Interface mutations in an antibody Fv against acyl carrier protein

The target is acyl carrier protein: MTTALEQVFADALGIDVGSISDQLAYNSIPQWDSVAHMGLIAQLEDCYGVLLDTDDIIDMSSVAKAREILAKYGVAL

The starting Fv, numbered sequentially along each chain, is: VH: QVQLQQSGPRLVRPSQTLSLTCAISGDSITGDLKIWSWIRQSPSRGLEWLGRTLYLWRWDNEYAVSVKSRITVNPDTSRNQFTLQLNSVTPEDTALYYCARTSVSLGLYAFDYWGQGTLVTVSS VL: QSALTQPASVSGSPGQSITISCTGTSSDVGGLNRATWYQQHPDKAPKVLLYYVTKRPSGVSSRFSGSKSGNTASLTISGLQAEDQADYHCSSYASGLGWVFGGGTKLTVL

In silico complex, binder last:
């Protein structure tokens, strides 16, 4: 259980934390557009102290994918 | 040192196309997590964002509703620059035009580098 | 005309504190932490003072501070100095609209 990840998504996208689920995906809501995606990456890097490479930035297409990618960088979620 | 250098005509006749170029040095237009925009400033409307381009697995453009039917922003990777084309101009398009960048260094939503500005007059 | 509302002008004396407001909606200011403040001196491009509502870039004086309450972001300048006389702009980013700016505030230091 990691409420920190859900809160980063809610803050970055400007949506209620209760609407964050693993199925939430890039462009599945208007709030997760390309600009917000870049903003989300910036906030995840700051929150977890990681530097995501380009392929991981592109591949982070859902909350589920975000969990998988961050685990590669040693983030315990 | 990032620098944005603008070029283009300063006088454009009504109904013509306004074209401006922003050349980038000290940075790459395809750099990760960077957004390249055109913004204009006039006494009556203040600062007004017009549009942007960004690269996220492909080029992605968005334009302000007020100009969406008349505007194109084009990246040029080979020359490390991007352009503004605004069609069918009227005197209401007279303004000081800036190109500007956002990047994650200042939180992506803040324009951290600006071109020098080009005052464009639309007049007969 | 402007999407965000700022007072047209404010004034203060050297050493005082002043606050400039920027009011939007829940879709741009209230529900988001994207408010950005710029200082613009005559014939210059705007310069970032604050981003993410409260954060200062390197090199920006701690006399500049920011806050948000409801749909209003605020810039506070403490220890007012003559060189603070400038135009001040707020902005945010809203999905579907892009970047939106306030109308600007002219600060006069008396």
């Amino acid at each position: 259980m990691t409420t920190a990840l859900e809160q980063v998504f809610a803050d970055a996208l400007g949506i209620d934390v209760g609407s964050i689920s693993d199925q939430l995906a890039y462009n599945s809501i208007p709030q997760w557009d390309s600009v917000a995606h870049m903003g989300l990456i910036a906030q995840l890097e700051d929150c977890y102290g990681v530097l995501l490479d380009t392929d991981d930035i592109i591949d982070m297409s859902s909350v589920a994918k975000a969990r998988e990618i961050l685990a590669k960088y040693g983030v315990a979620l | 040192q990032v620098q944005l250098q603008q070029s283009g005509p300063r006088l454009v006749r009504p109904s013509q196309t306004l074209s401006l170029t922003c050349a980038i040095s000290g940075d790459s237009i395809t750099g990760d997590l960077k957004i390249w925009s055109w913004i204009r400033q006039s006494p009556s409307r203040g600062l007004e964002w017009l549009g942007r381009t960004l690269y996220l697995w492909r080029w992605d453009n968005e334009y302000a509703v007020s100009v969406k039917s008349r505007i194109t922003v084009n990246p040029d990777t080979s020359r490390n620059q991007f352009t503004l084309q605004l069609n069918s101009v009227t005197p209401e398009d007279t303004a000081l035009y800036y190109c500007a960048r956002t990047s994650v260094s200042l939180g992506l939503y803040a324009f951290d580098y600006w071109g020098q500005g080009t005052l464009v007059t639309v007049s007969s | 005309q402007s999407a965000l509302t700022q007072p047209a002008s404010v004034s203060g004396s050297p050493g005082q504190s002043i606050t400039i407001s920027c009011t939007g909606t829940s879709s741009d200011v209230g529900g988001l932490n994207r408010a950005t403040w710029y200082q613009q001196h005559p014939d210059k491009a705007p310069k970032v003072l604050l981003y993410y509502v409260t954060k200062r870039p390197s090199g920006v004086s701690s006399r500049f501070s920011g806050s948000k309450s409801g749909n209003t972001a605020s810039l506070t300048i403490s220890g007012l100095q003559a060189e603070d006389q400038a135009d001040y702009h707020c902005s945010s980013y809203a999905s579907g609209l892009g970047w939106v700016f306030g109308g600007g505030t002219k600060l006069t230091v008396l």

All structures and binding outcomes described here are computed predictions rather than measurements.

Trial 1. Heavy Asp32 to Arg (CDR-H1) and light Arg34 to Phe (CDR-L1) replace residues that hydrogen-bond to target Thr54 and the target Ala12 backbone, respectively. The variant is predicted to bind far more strongly than the start and becomes the current lead. Heavy Arg32 forms a salt bridge with target Glu45 and a hydrogen bond to the target Leu52 backbone, while light Phe34 rests against target Ala12. Better charge pairing plausibly helps, although neither mutation is tested alone.

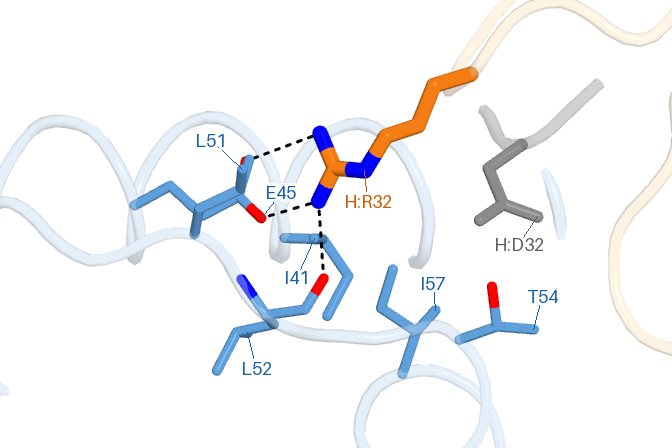
Heavy Asp32 to Arg near target Glu45, Leu52 and Thr54, with the old side chain gray, the new one orange and target residues blue. Each close-up shows one of several predicted models, with close polar atoms joined by dashes; the text goes by what most predictions agree on, which may be fewer bonds.

Trial 2. Heavy Leu108 to Pro alters a CDR-H3 residue lying against target Met38 and Gly39. The mutation enhances predicted affinity and is carried forward. Proline keeps the target Gly39 contact and exchanges Met38 for Val35. Its compact ring may fit this helical surface better while stiffening the loop.

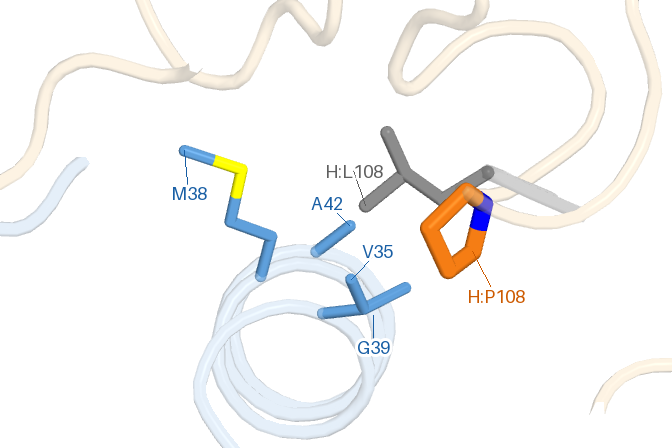
Heavy Leu108 to Pro beside target Val35, Met38 and Gly39.

Trial 3. Heavy Asp60 to Asn changes a CDR-H2 hydrogen-bond partner of target Ser34, and light Phe34 to Val shortens a residue now touching target Leu13 and Gly14. The pair appears to impair modelled binding and is set aside. Heavy Asn60 only grazes target Ser34, heavy Arg52 also loses its bond to that serine, and light Val34 makes no lasting contact. Either the lost hydrogen bonds or the lost aromatic packing could be responsible.

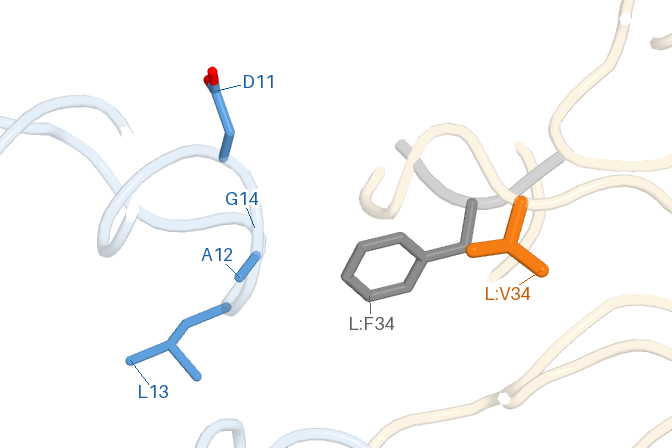
Light Phe34 to Val with target Ala12, Leu13 and Gly14.

Trial 4. Heavy Tyr55 to Arg and heavy Trp57 to Gly both fall in CDR-H2, where the tyrosine brushes target Met38 and the tryptophan leans on target Ile58. The prediction flags a possible affinity gain, and both mutations join the current lead. Neither new residue makes appreciable contact, while heavy Leu56 shifts from target Met38 to His37. The loop may settle differently, but the contacts do not clearly explain the gain.

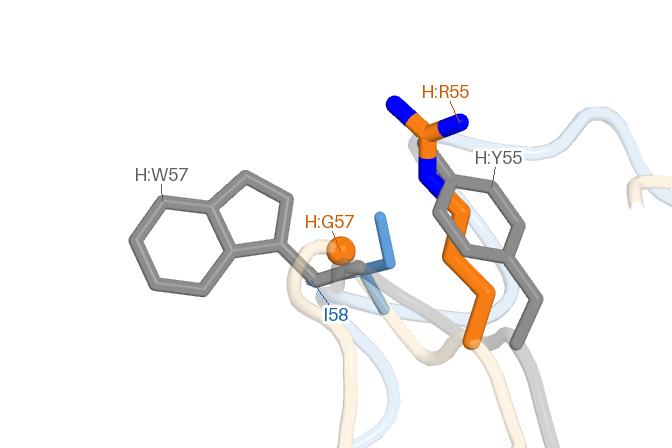
Heavy Trp57 to Gly and Tyr55 to Arg, with target Ile58.

Trial 5. Light Leu97 to Ile changes a CDR-L3 residue with no persistent target contact. Per the model, it probably leaves recognition intact, and the current lead stands. Isoleucine likewise stays clear of the target, which likely accounts for the result.

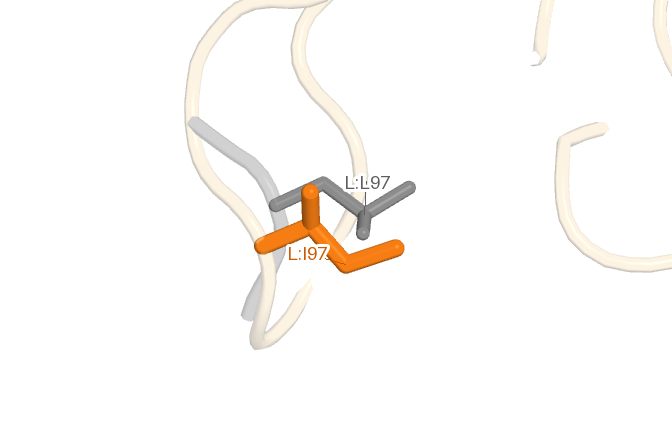
Light Leu97 to Ile, with no target residue near enough to draw.

Trial 6. Heavy Tyr109 to Ile (CDR-H3) accompanies light Ser95 to Asn (CDR-L3). The tyrosine sits against target Val35, and the serine hydrogen-bonds to target Asp33 and the Pro30 backbone. In the model, this variant seems to bind less strongly than the current lead, so it is dropped. Heavy Ile109 scarcely reaches target Val35, which also loses contact with heavy Pro108, while light Asn95 bonds to the target Gln31 backbone instead. Looser packing is a plausible cause, though the altered hydrogen bonds may contribute.

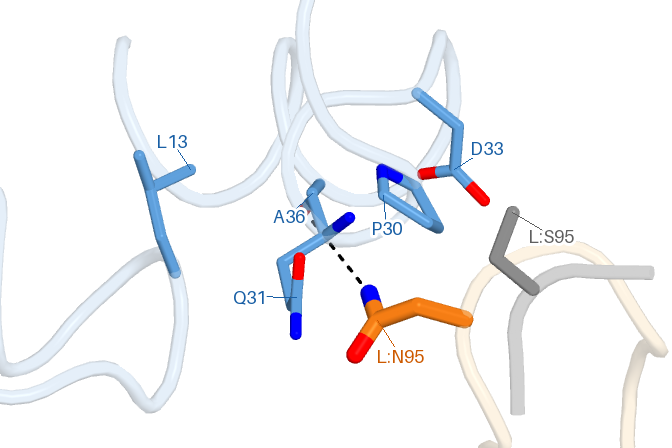
Light Ser95 to Asn near target Pro30, Gln31 and Asp33.

Trial 7. Heavy Leu56 to Thr changes a CDR-H2 residue nestled against target Tyr26 and His37, and light Tyr52 to Phe changes a CDR-L2 hydrogen-bond partner of target Gln43. Together they reduce predicted affinity and are not retained. Heavy Thr56 merely skims target Met38 and Ile58, and light Phe52 lacks the hydroxyl needed for the bond. Either loss could explain the decline.

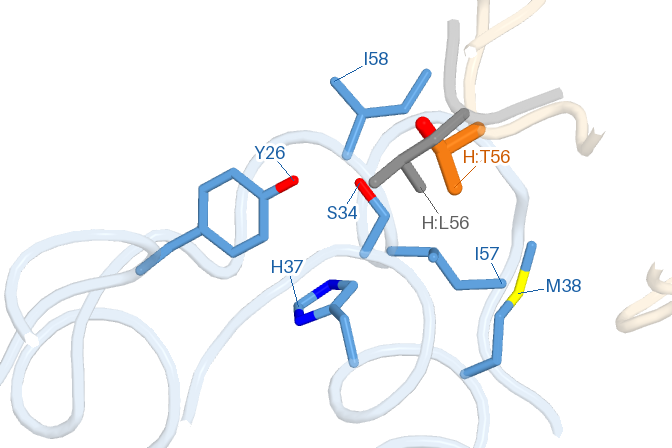
Heavy Leu56 to Thr among target Tyr26, His37, Met38 and Ile58.

Trial 8. Heavy Tyr109 to Leu and light Trp99 to Met (CDR-L3) replace aromatic residues that press against target Val35. They appear to weaken computed binding, leaving the current lead in place. Neither replacement holds a contact with the target, suggesting that broad rings reach this valine where smaller hydrophobic side chains do not.

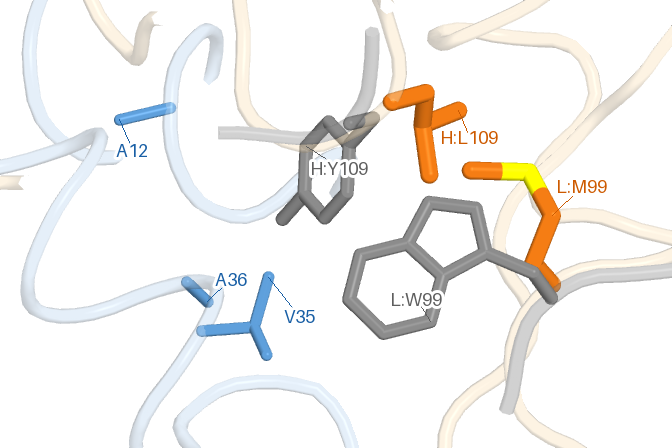
Heavy Tyr109 to Leu and light Trp99 to Met, with target Ala12, Val35 and Ala36.

Trial 9. Heavy Tyr109 to Phe removes only the hydroxyl from the ring contacting target Val35. The prediction marks it as possibly neutral for affinity, and it is not adopted. Phenylalanine touches target Val35 and Ala36. Taken with the isoleucine and leucine variants, this suggests that the ring matters more than its hydroxyl.

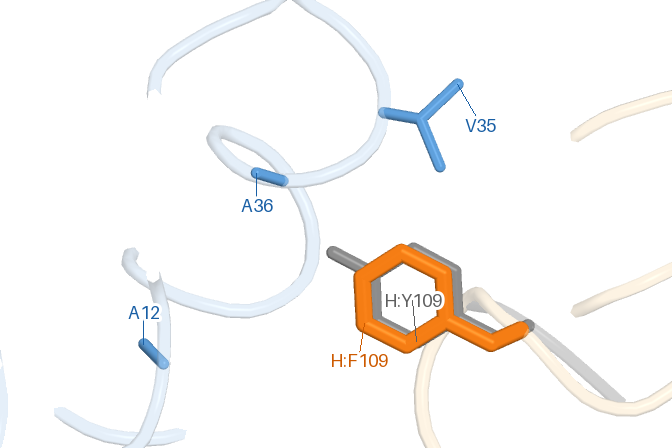
Heavy Tyr109 to Phe beside target Ala12, Val35 and Ala36.

Trial 10. Heavy Lys34 to Gln alters a CDR-H1 residue at the fringe of target Met38, while heavy Leu56 to Phe enlarges the side chain against target Tyr26 and His37. According to the model, recognition is probably unchanged, and the current lead is kept. Heavy Gln34 has no stable contact. Heavy Phe56 keeps leucine's partners and adds target Met38, Ile57 and Ile58, but heavy Leu54 and Val104 lose their hold on that methionine, perhaps cancelling any benefit.

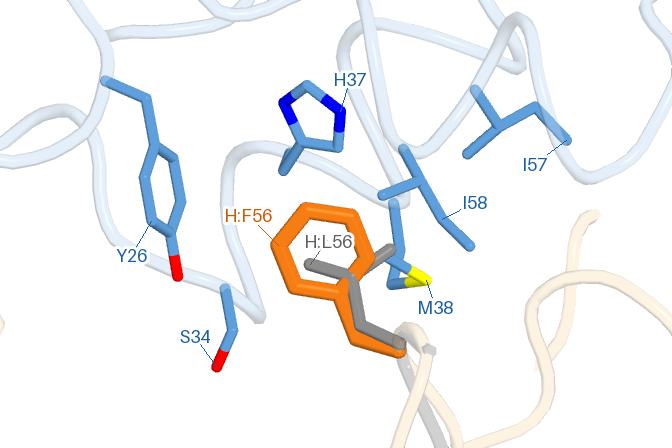
Heavy Leu56 to Phe among target Tyr26, His37, Met38, Ile57 and Ile58.

Trial 11. Heavy Arg32 to Trp replaces the partner of target Glu45 and the Leu52 backbone, and heavy Leu54 to Met changes a CDR-H2 residue resting on target Ser34 and Met38. The variant is expected to bind far less strongly than the current lead and is discarded. Heavy Trp32 lies against target Thr54 and Ile57 without the salt bridge or backbone bond, and heavy Met54 retains only target Ser34. Lost charge pairing would agree with trial 1, but both mutations may contribute.

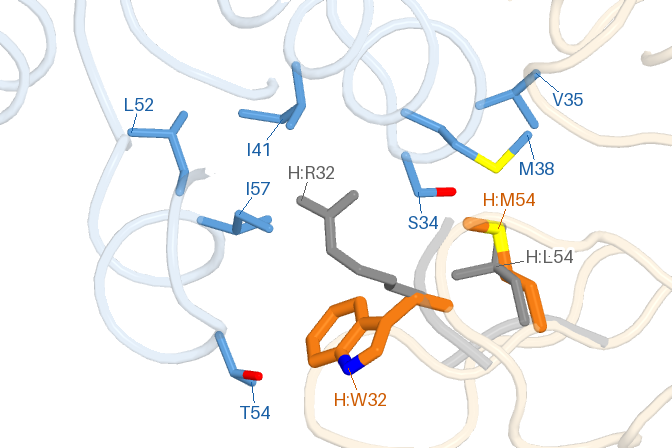
Heavy Arg32 to Trp and Leu54 to Met, with target Ser34, Met38, Leu52, Thr54 and Ile57.

Trial 12. Light Asn33 to Gln changes a CDR-L1 residue grazing target Gly14, and light Ser95 to Val replaces the serine bonded to target Pro30 and Asp33. The pair is neutral for predicted affinity and is not carried forward. Light Gln33 stays peripheral, while light Val95 contacts target Pro30 and Gln31 without hydrogen bonds. The serine's bonds thus seem replaceable, which tentatively implicates heavy Ile109 in trial 6.

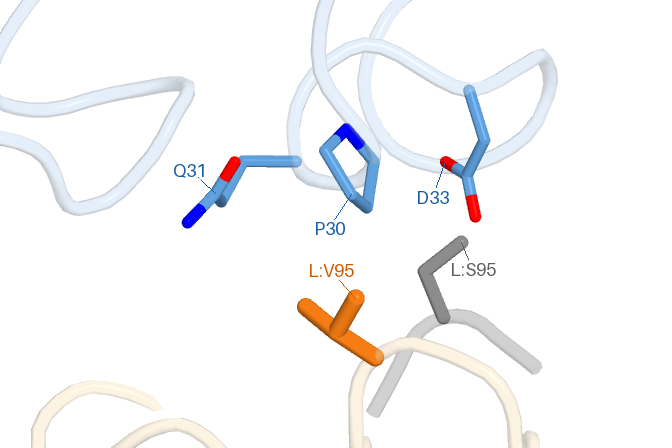
Light Ser95 to Val near target Pro30, Gln31 and Asp33.

Trial 13. Heavy Ile35 to Met (CDR-H1) and heavy Arg52 to Asn (CDR-H2) change residues that touch target Val35 and hydrogen-bond to target Ser34, respectively. They appear to impair modelled binding, and the current lead stands. Heavy Met35 additionally reaches target Met38, but heavy Asn52 makes no bond to the serine. Asparagine is probably too short, and the added packing may not compensate.

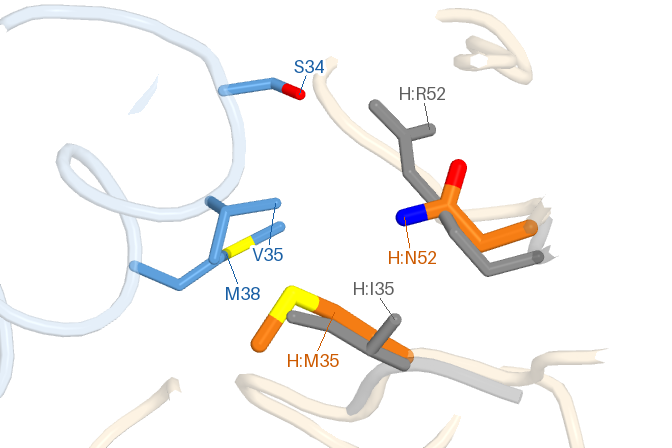
Heavy Ile35 to Met and Arg52 to Asn, with target Ser34, Val35 and Met38.

Trial 14. Heavy Ile35 to Tyr enlarges the residue on target Val35, while heavy Leu54 to Val shortens the one on target Ser34 and Met38. The prediction flags a possible large loss of affinity, and neither is kept. Heavy Tyr35 bonds to the target backbone at Ser34 and Val35, but heavy Val54 hardly reaches target Met38, and heavy Asp60 loses its bond to target Ser34. Crowding by tyrosine, the missing leucine or both may be responsible.

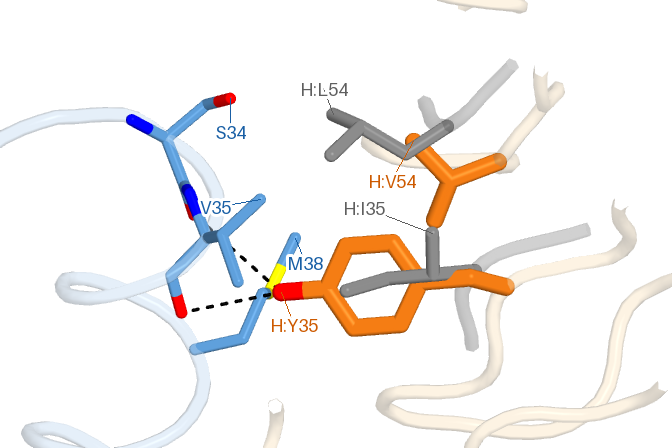
Heavy Ile35 to Tyr and Leu54 to Val, with target Ser34, Val35 and Met38.

Trial 15. Heavy Lys34 to Thr changes the lysine that brushes target Met38. Per the model, recognition probably remains intact, and the current lead is unchanged. Threonine's contact is just as faint, suggesting, as glutamine did, that this position contributes little.

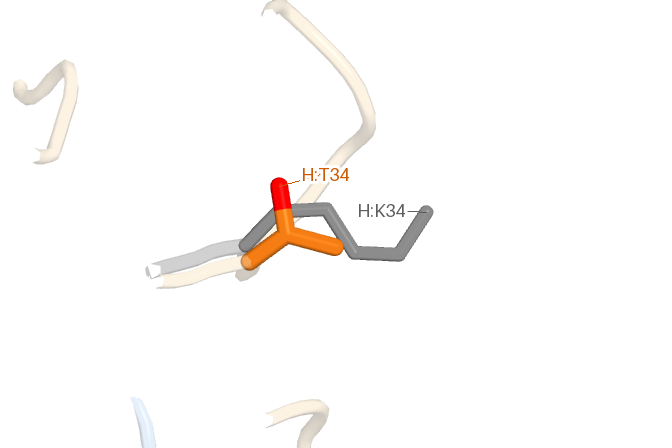
Heavy Lys34 to Thr, with no target residue near enough to draw.

The best design is that of trial 4, combining heavy Asp32 to Arg, Tyr55 to Arg, Trp57 to Gly and Leu108 to Pro with light Arg34 to Phe. It is predicted to bind far better than the start, through a confidently modelled interface. Its sequence is: VH: QVQLQQSGPRLVRPSQTLSLTCAISGDSITGRLKIWSWIRQSPSRGLEWLGRTLRLGRWDNEYAVSVKSRITVNPDTSRNQFTLQLNSVTPEDTALYYCARTSVSLGPYAFDYWGQGTLVTVSS VL: QSALTQPASVSGSPGQSITISCTGTSSDVGGLNFATWYQQHPDKAPKVLLYYVTKRPSGVSSRFSGSKSGNTASLTISGLQAEDQADYHCSSYASGLGWVFGGGTKLTVL

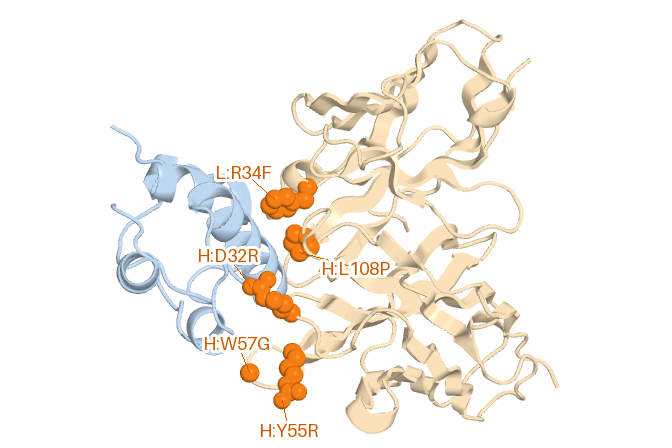
The final complex, with the target pale blue, the binder pale orange and side chains differing from the start as orange spheres.

The predictions favor a binder that covers the target helix around Val35 and Met38 with closely fitting nonpolar side chains: leucine at heavy 33 and 54, isoleucine at heavy 35, proline at heavy 108, and aromatic rings at heavy 109 and light 99. Nearby, they favor leucine or phenylalanine at heavy 56 and phenylalanine at light 34. The preferred polar contacts join heavy Arg32 to target Glu45, heavy Arg52 and Asp60 to target Ser34, and light Tyr52 to target Gln43. Heavy 34 and light 97 appear tolerant, and heavy 57 seems not to need bulk.

The predictions disfavor giving up the salt bridge, disturbing the bonds to target Ser34, shortening heavy Leu54 or Leu56, and exchanging the rings around target Val35 for aliphatic side chains. Because most mutations come in pairs, these preferences are largely inferred, and only heavy Pro108 has a predicted benefit shown in isolation.